Designing a minibinder against TMV resistance protein N-like

The target is TMV resistance protein N-like, from Pentapetalae, and the sequence used here may be just one domain of it. The site is a largely hydrophobic surface where helices meet strands, bordered by more polar loops. The binder has 63 residues and covers it with two helices.

Target sequence: MAASSSSCPFDVFLSFRGDDVRKTFADHVYAALTGAGIHTFRDDEEIERGKNIDQELTKAIQQSKVAVIVFSPDHASSRWCLDELWMINERRKSDGMHILPIFYHVDPSAVRRQKRSFKEAFDRHEQQLKEEIDKVERWRAALKEVADLGRRF

Starting binder: RRRRRRRIKRLKRRILRILFNVAYKDYLKFKDEHGDDDDDDDIKKYFEMNFEILARIFLFLLQ

Structure prediction before any mutation:
Amino acid sequence: MAASSSSCPFDVFLSFRGDDVRKTFADHVYAALTGAGIHTFRDDEEIERGKNIDQELTKAIQQSKVAVIVFSPDHASSRWCLDELWMINERRKSDGMHILPIFYHVDPSAVRRQKRSFKEAFDRHEQQLKEEIDKVERWRAALKEVADLGRRF
Amino acid sequence: RRRRRRRIKRLKRRILRILFNVAYKDYLKFKDEHGDDDDDDDIKKYFEMNFEILARIFLFLLQ
Repeated sequence: MAASSSSCPFDVFLSFRGDDVRKTFADHVYAALTGAGIHTFRDDEEIERGKNIDQELTKAIQQSKVAVIVFSPDHASSRWCLDELWMINERRKSDGMHILPIFYHVDPSAVRRQKRSFKEAFDRHEQQLKEEIDKVERWRAALKEVADLGRRF
Repeated sequence: RRRRRRRIKRLKRRILRILFNVAYKDYLKFKDEHGDDDDDDDIKKYFEMNFEILARIFLFLLQ
């Protein structure tokens, strides 16, 4: 008889916007990580679109050792990706979760300063979410803080 | 304990090496689609434009 614990912490929480990167970079990263025996939670925003962030997602963020966040040109157009980024960054600040930001076809300074496609996305968010501007500002701060992590290397 | 810190540091290095290898394969595909003028400046520029953190880590890992 084999008794096994169902609680297995992840090594990597992989965050990305599926429309931009799933069929290319993100799928290859996931396959390479899992093929190397690195337990990886793959959060595919495209499959989860329209759903609220649930207990399973929150638990995965809390139980991962490292978050790999793949920023892409339209990353900020997804409220799911932005909420997830905020949750990951809050965990980094609270108990030191490690974040590895990857800038896939996007300039790190554009992410940090919300320029180009990121500016366009935030202009829409501010227009559409006037009654939730504090939420939009939390997203902006999370983007800046996480993009700045690459400068410390 | 310091053992946890060292294990996470080794995990991060493994992850970064894997990420770099995947990114390099992506570069090779991009090069095949856009031309065949190969030199080291093209590889460096591609990584600097698309994978700034990986370019810095690549140089670190080569030491």

All structures and effects on binding below come from computer prediction, so they are informed estimates that have not been measured.

At the start, the binder's first helix lays Leu11, Ile15, Leu16, Ile18, Leu19 and Val22 across the site, while its second meets the target's Pro101 to Pro108 stretch and Phe153. Each variant is made from, and compared with, the best design so far, called the baseline.

The first variant changes the binder's Ile15 to Arg and Asn50 to Asp. Its predicted grip on the target is greatly loosened, and it has no reliable bound position. Ile15 sits among the target's Val12, Leu33, Val66 and Leu100, and Asn50 hydrogen-bonds to the target's His105. Burying a charge in that hydrophobic pocket is the likelier problem, though the two changes are not tested separately.

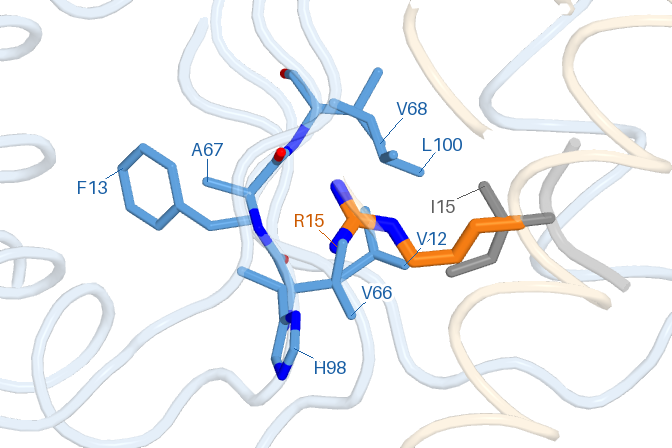
Ile15 to Arg, laid onto the baseline pose near the target's Val12, Val66 and Leu100, with the old side chain gray, the new one orange and target residues blue. Each close-up shows one of several predicted models, with close polar atoms joined by dashes; the description keeps to bonds found in a majority of the models.

Changing Lys12 to Ser and Val22 to Lys sharply reduces predicted binding, leaving the binder's placement uncertain. In the baseline, Lys12 lies along the target's His98, and Val22 rests against its Phe25, His28 and Val29. Serine probably falls short of the histidine, while lysine brings a charge to a mostly nonpolar patch.

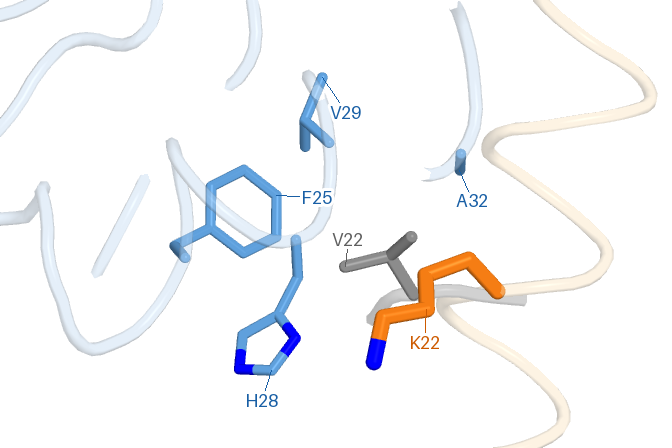
Val22 to Lys beside the target's Phe25, His28, Val29 and Ala32.

In the variant with Leu11 to Ser and Ile15 to Leu, the predicted hold is much weaker. No convincing complex emerges. Leu11 normally touches the target's Asp11, Ile38 and Lys65, a surface that a small polar serine would leave largely uncovered. Leucine at 15 stays hydrophobic but branches differently, which may also matter in a snug pocket.

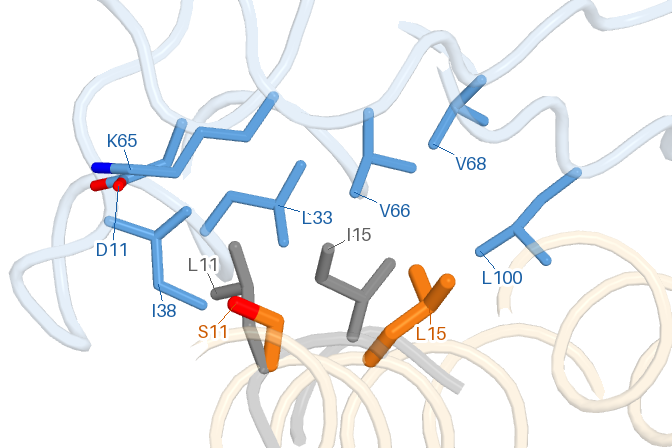
Ile15 to Leu and Leu11 to Ser, laid onto the baseline pose near the target's Leu33, Ile38, Lys65 and Val66.

With Leu11 to Trp and Leu19 to Tyr, the binder is predicted to rank far below the baseline. It cannot be docked with confidence. Leu19 contacts the target's Val29 and Ile102, and both changes swap a compact leucine for a broad, rigid ring. Together they may keep the helix from seating.

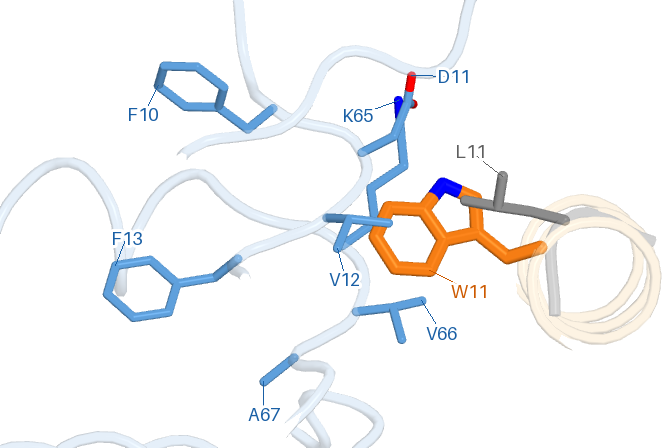
Leu11 to Trp, laid onto the baseline pose near the target's Asp11, Val12, Lys65 and Val66.

The binder is next altered by Leu16 to Val and Leu19 to Gln, and its modelled grip is severely loosened. No dependable pose is found. Valine has less reach toward the target's Leu100, which Leu16 touches, and glutamine offers a polar amide to the target's Val29 and Ile102. Either could weaken the hydrophobic core of the interface.

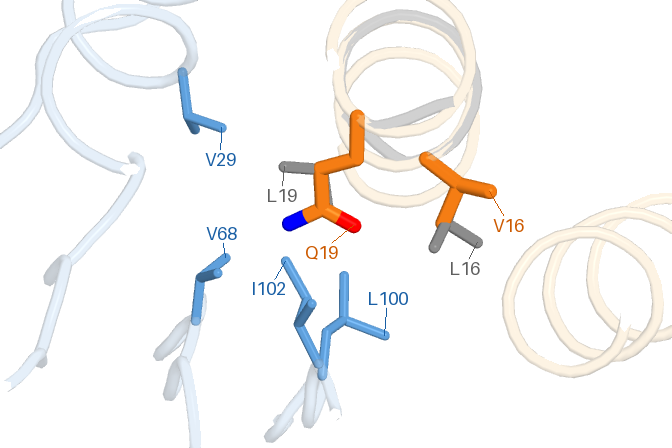
Leu19 to Gln and Leu16 to Val near the target's Val29, Val68, Leu100 and Ile102.

Changing Tyr46 to Leu and Ile53 to Met boosts predicted binding. Tyr46 has no consistent contact with the target, whereas Leu46 rests against the target's His105. Position 53 moves from the target's Pro101 to its Phe25, Ile102 and Tyr104, and the binder's Met49 picks up the target's Val106. Methionine's long, flexible chain plausibly suits these aromatic and aliphatic neighbors, but the credit belongs to the pair. Both changes enter the baseline.

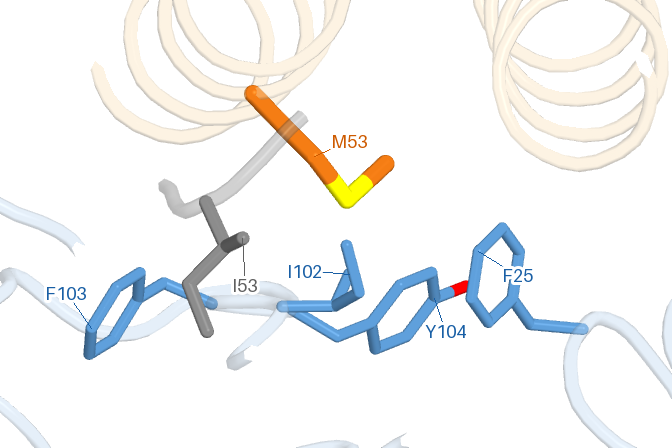
Ile53 to Met near the target's Phe25, Ile102, Phe103 and Tyr104, with the old binder laid onto the new pose.

In the variant with Ala23 to Ile and Arg56 to Val, the computed hold is about the same. Ala23 only grazes the target's Phe25, while Ile23 meets both Phe25 and Ile102. Position 56 trades the target's Pro108 for its Phe153. The binder's Asp26 gains contact with the target's Phe25 and Tyr104, but Asn50 loses its hydrogen bond to His105. Gains and losses may cancel, and the baseline stays.

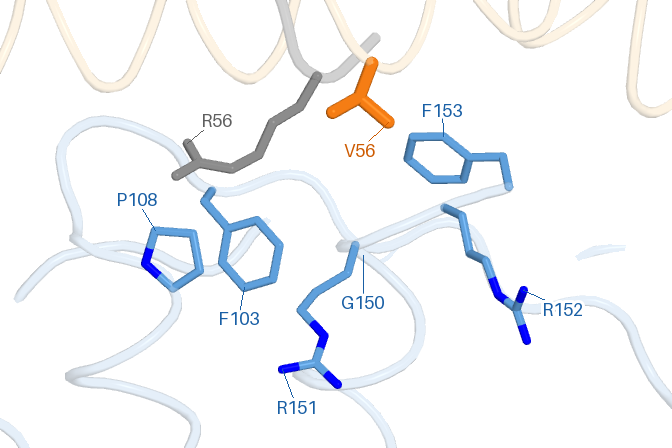
Arg56 to Val near the target's Phe103, Pro108 and Phe153.

With Ile15 to Glu and Leu16 to Trp, the binder is expected to fall far below the baseline. The model cannot settle on a complex. Glutamate would put a negative charge in the hydrophobic pocket that Ile15 fills, and tryptophan may crowd the target's Leu100, where Leu16 sits.

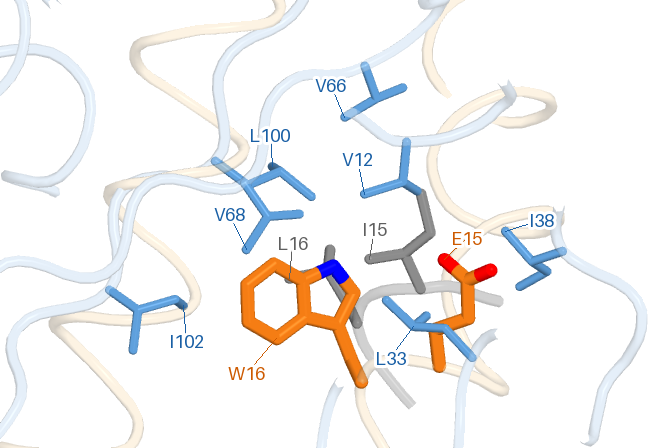
Ile15 to Glu and Leu16 to Trp, laid onto the baseline pose near the target's Val12, Leu33, Val66 and Leu100.

Altering the binder by Ile18 to Trp and Met53 to Glu greatly loosens its predicted grip. The bound arrangement is unresolved. Ile18 lies against Ala32 and Leu33 on a target helix, where there may be little room for tryptophan. Glutamate at 53 also replaces a nonpolar partner for the target's Phe25, Ile102 and Tyr104 with a charged one.

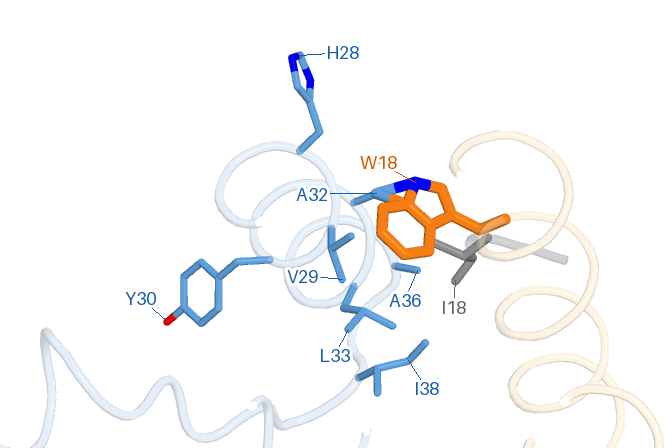
Ile18 to Trp near the target's Val29, Ala32, Leu33 and Ala36.

Changing Leu19 to Trp and Ala23 to Met cuts predicted binding drastically, with no trustworthy pose. In this baseline, Leu19 nestles among the target's Val29, Val68 and Ile102, and Ala23 skims its Phe25. Since a larger side chain at 23 has already been tolerated, tryptophan at 19 is the stronger suspect.

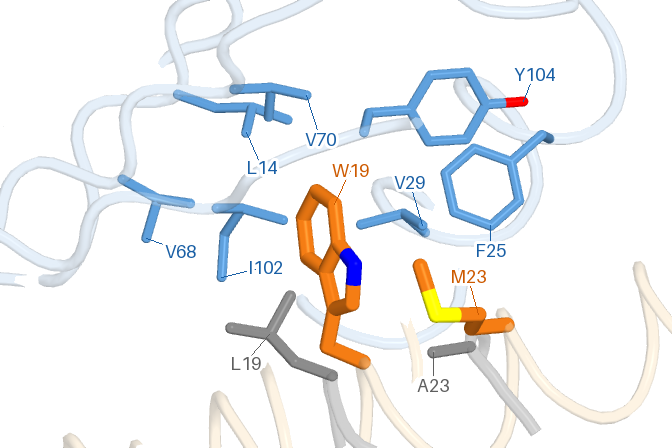
Leu19 to Trp and Ala23 to Met near the target's Phe25, Val29, Val68 and Ile102.

In the variant with Asp26 to Glu and Ile57 to Met, the predicted hold is stronger. Asp26 hydrogen-bonds to the target's Tyr104. Glu26, one carbon longer, keeps that bond, adds one to the backbone of the target's Phe25 and lies against both residues. Ile57 touches the target's Ile102, while Met57 also reaches Leu100 and Phe153. Nearby, the binder's Leu54 gains the target's Ile102, Met53 exchanges Ile102 for Pro108, and Leu19 loses Val68. Extra reach with similar chemistry is a plausible explanation, though neither change is isolated. Both are carried forward.

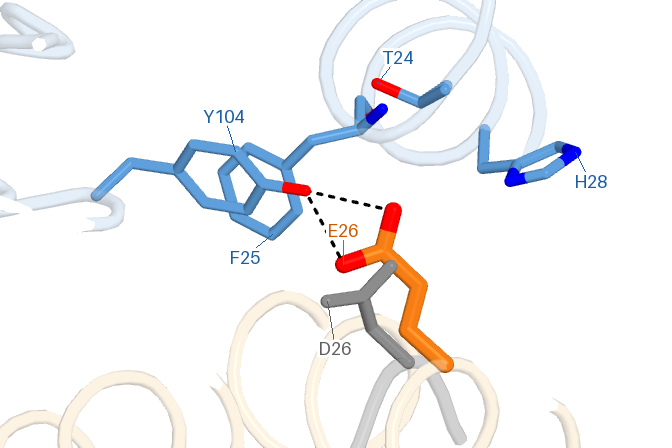
Asp26 to Glu beside the target's Thr24, Phe25, His28 and Tyr104.

With Leu19 to Ile and Phe60 to Met, the binder likely ranks below the baseline. Ile19 keeps the target's Val29 and Ile102 and adds Phe25, and Met60 still touches the target's Phe153. However, Glu26 loses its hydrogen bond and other contact with Phe25, and Met57 loses Ile102. A different shape at 19 may disturb these neighbors, or methionine may be a poorer partner for Phe153 than an aromatic ring.

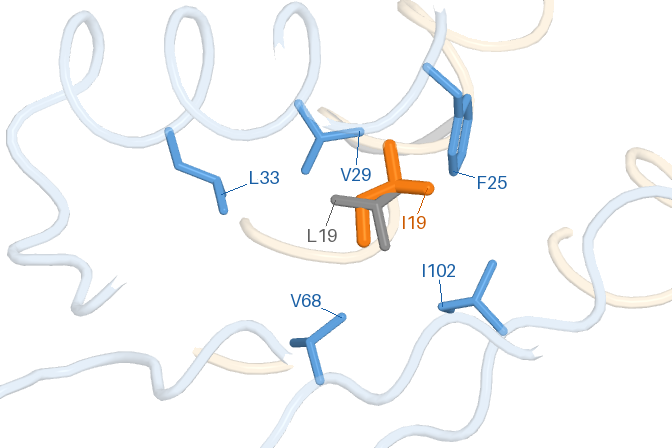
Leu19 to Ile near the target's Phe25, Val29, Val68 and Ile102.

The binder is then altered by Lys12 to Gly and Leu16 to Met. Its predicted grip is much looser. Lys12 now hydrogen-bonds to the target's His98 and touches Leu100, and glycine does neither. Met16 preserves its contact with Leu100, while Glu26 loses its bond to the Phe25 backbone. The contacts point mainly to glycine, which also tends to destabilize helices.

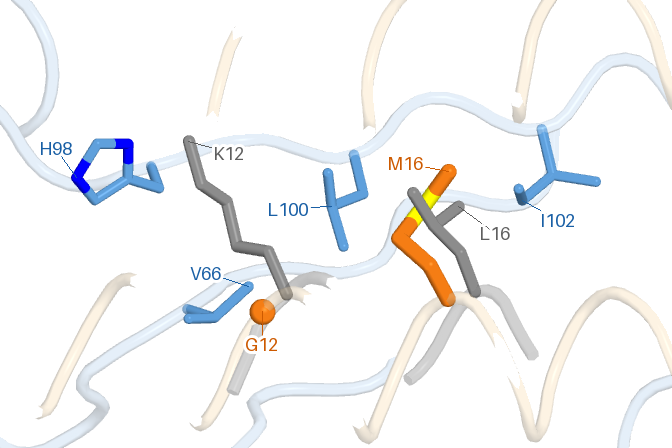
Leu16 to Met and Lys12 to Gly near the target's Val66, His98 and Leu100.

Changing Leu19 to Tyr and Ala23 to Trp reduces predicted binding. Tyr19 adds the target's Phe25 to Val29 and Ile102, and Trp23 covers Phe25 and Tyr104. Elsewhere, Leu16 loses the target's Leu100, Glu26 its bond to the Phe25 backbone, and Asn50 its contact with Tyr104. Tyrosine can therefore be accommodated at 19 here, but the two rings seem to gain local contact at the expense of the wider fit.

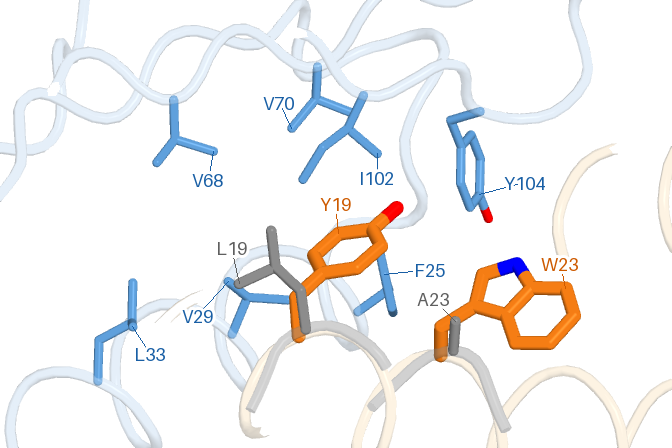
Leu19 to Tyr and Ala23 to Trp near the target's Phe25, Val29, Ile102 and Tyr104.

In the variant with Ala23 to Leu and Asp39 to Glu, the modelled hold is essentially unchanged. Leu23 reaches the target's Phe25 and Tyr104, while position 39, in a binder loop, makes no steady contact in either form. Smaller contacts shift, and Asn50 loses both Tyr104 and its hydrogen bond to the His105 backbone. Filling the space at 23 again brings no apparent net benefit, and neither change is kept.

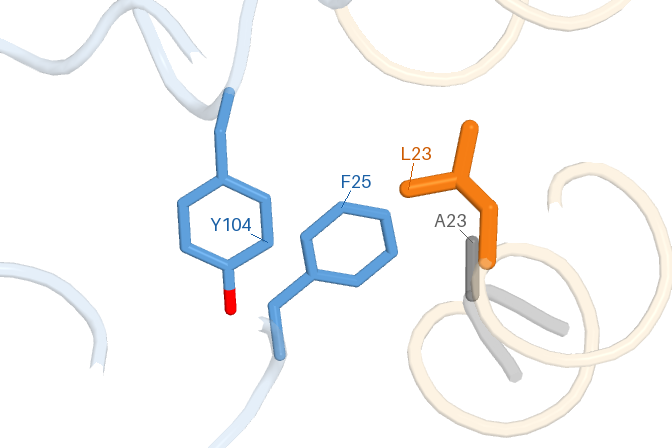
Ala23 to Leu beside the target's Phe25 and Tyr104.

With Leu11 to Arg and Ile15 to Ala, the binder is predicted to rank far below the baseline. It adopts a different pose, in which Arg11 only brushes the target's Ala36, and Ala15 its Ala32 and Ala36. The original contacts around the target's Val12, Ile38 and Val66 are gone from these positions, suggesting that the two residues together anchor the helix.

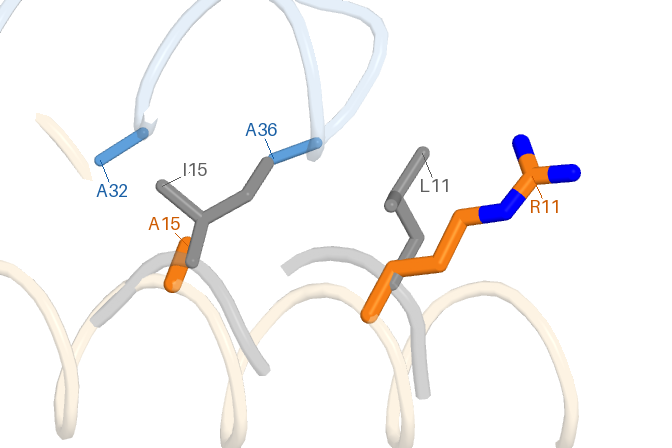
Ile15 to Ala and Leu11 to Arg near the target's Ala32 and Ala36, with the old binder laid onto the new pose.

The best design combines Asp26 to Glu, Tyr46 to Leu, Ile53 to Met and Ile57 to Met. It is predicted to bind far better than the starting binder, and its interface is modelled with confidence.

Final binder: RRRRRRRIKRLKRRILRILFNVAYKEYLKFKDEHGDDDDDDDIKKLFEMNFEMLARMFLFLLQ

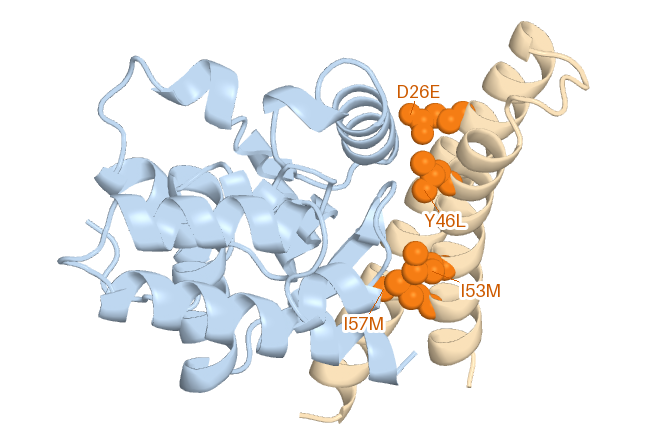
The whole final complex, with the target pale blue, the binder pale orange and the side chains that differ from the start as orange spheres.

For this target, the predictions favor a row of medium-sized aliphatic side chains on the binder's first helix. Leu11 and Ile15 cover the target's Val12, Leu33, Ile38 and Val66 region, while Leu16, Ile18, Leu19 and Val22 continue across its Leu100, Ala32, Ile102, Val29 and Phe25. Long polar side chains suit the edges, with Lys12 bonding to the target's His98, Arg14 to the Ala36 backbone, and Glu26 to Tyr104 and the Phe25 backbone. On the second helix, the favored arrangement has Leu46 and Asn50 by the target's His105, flexible methionines at 53 and 57 spanning its Leu100 to Pro108 stretch, and Phe60 against its Phe153. Positions 23, 39 and 56 appear more forgiving.

Because the changes come in pairs, individual preferences remain inferences. The predictions argue against charged or polar residues in the hydrophobic row or at 53, bulky rings at 11, 16, 18 and 19, and much smaller residues at 11, 12 and 15. They favor preserving the first helix's core and extending the reach of side chains around it.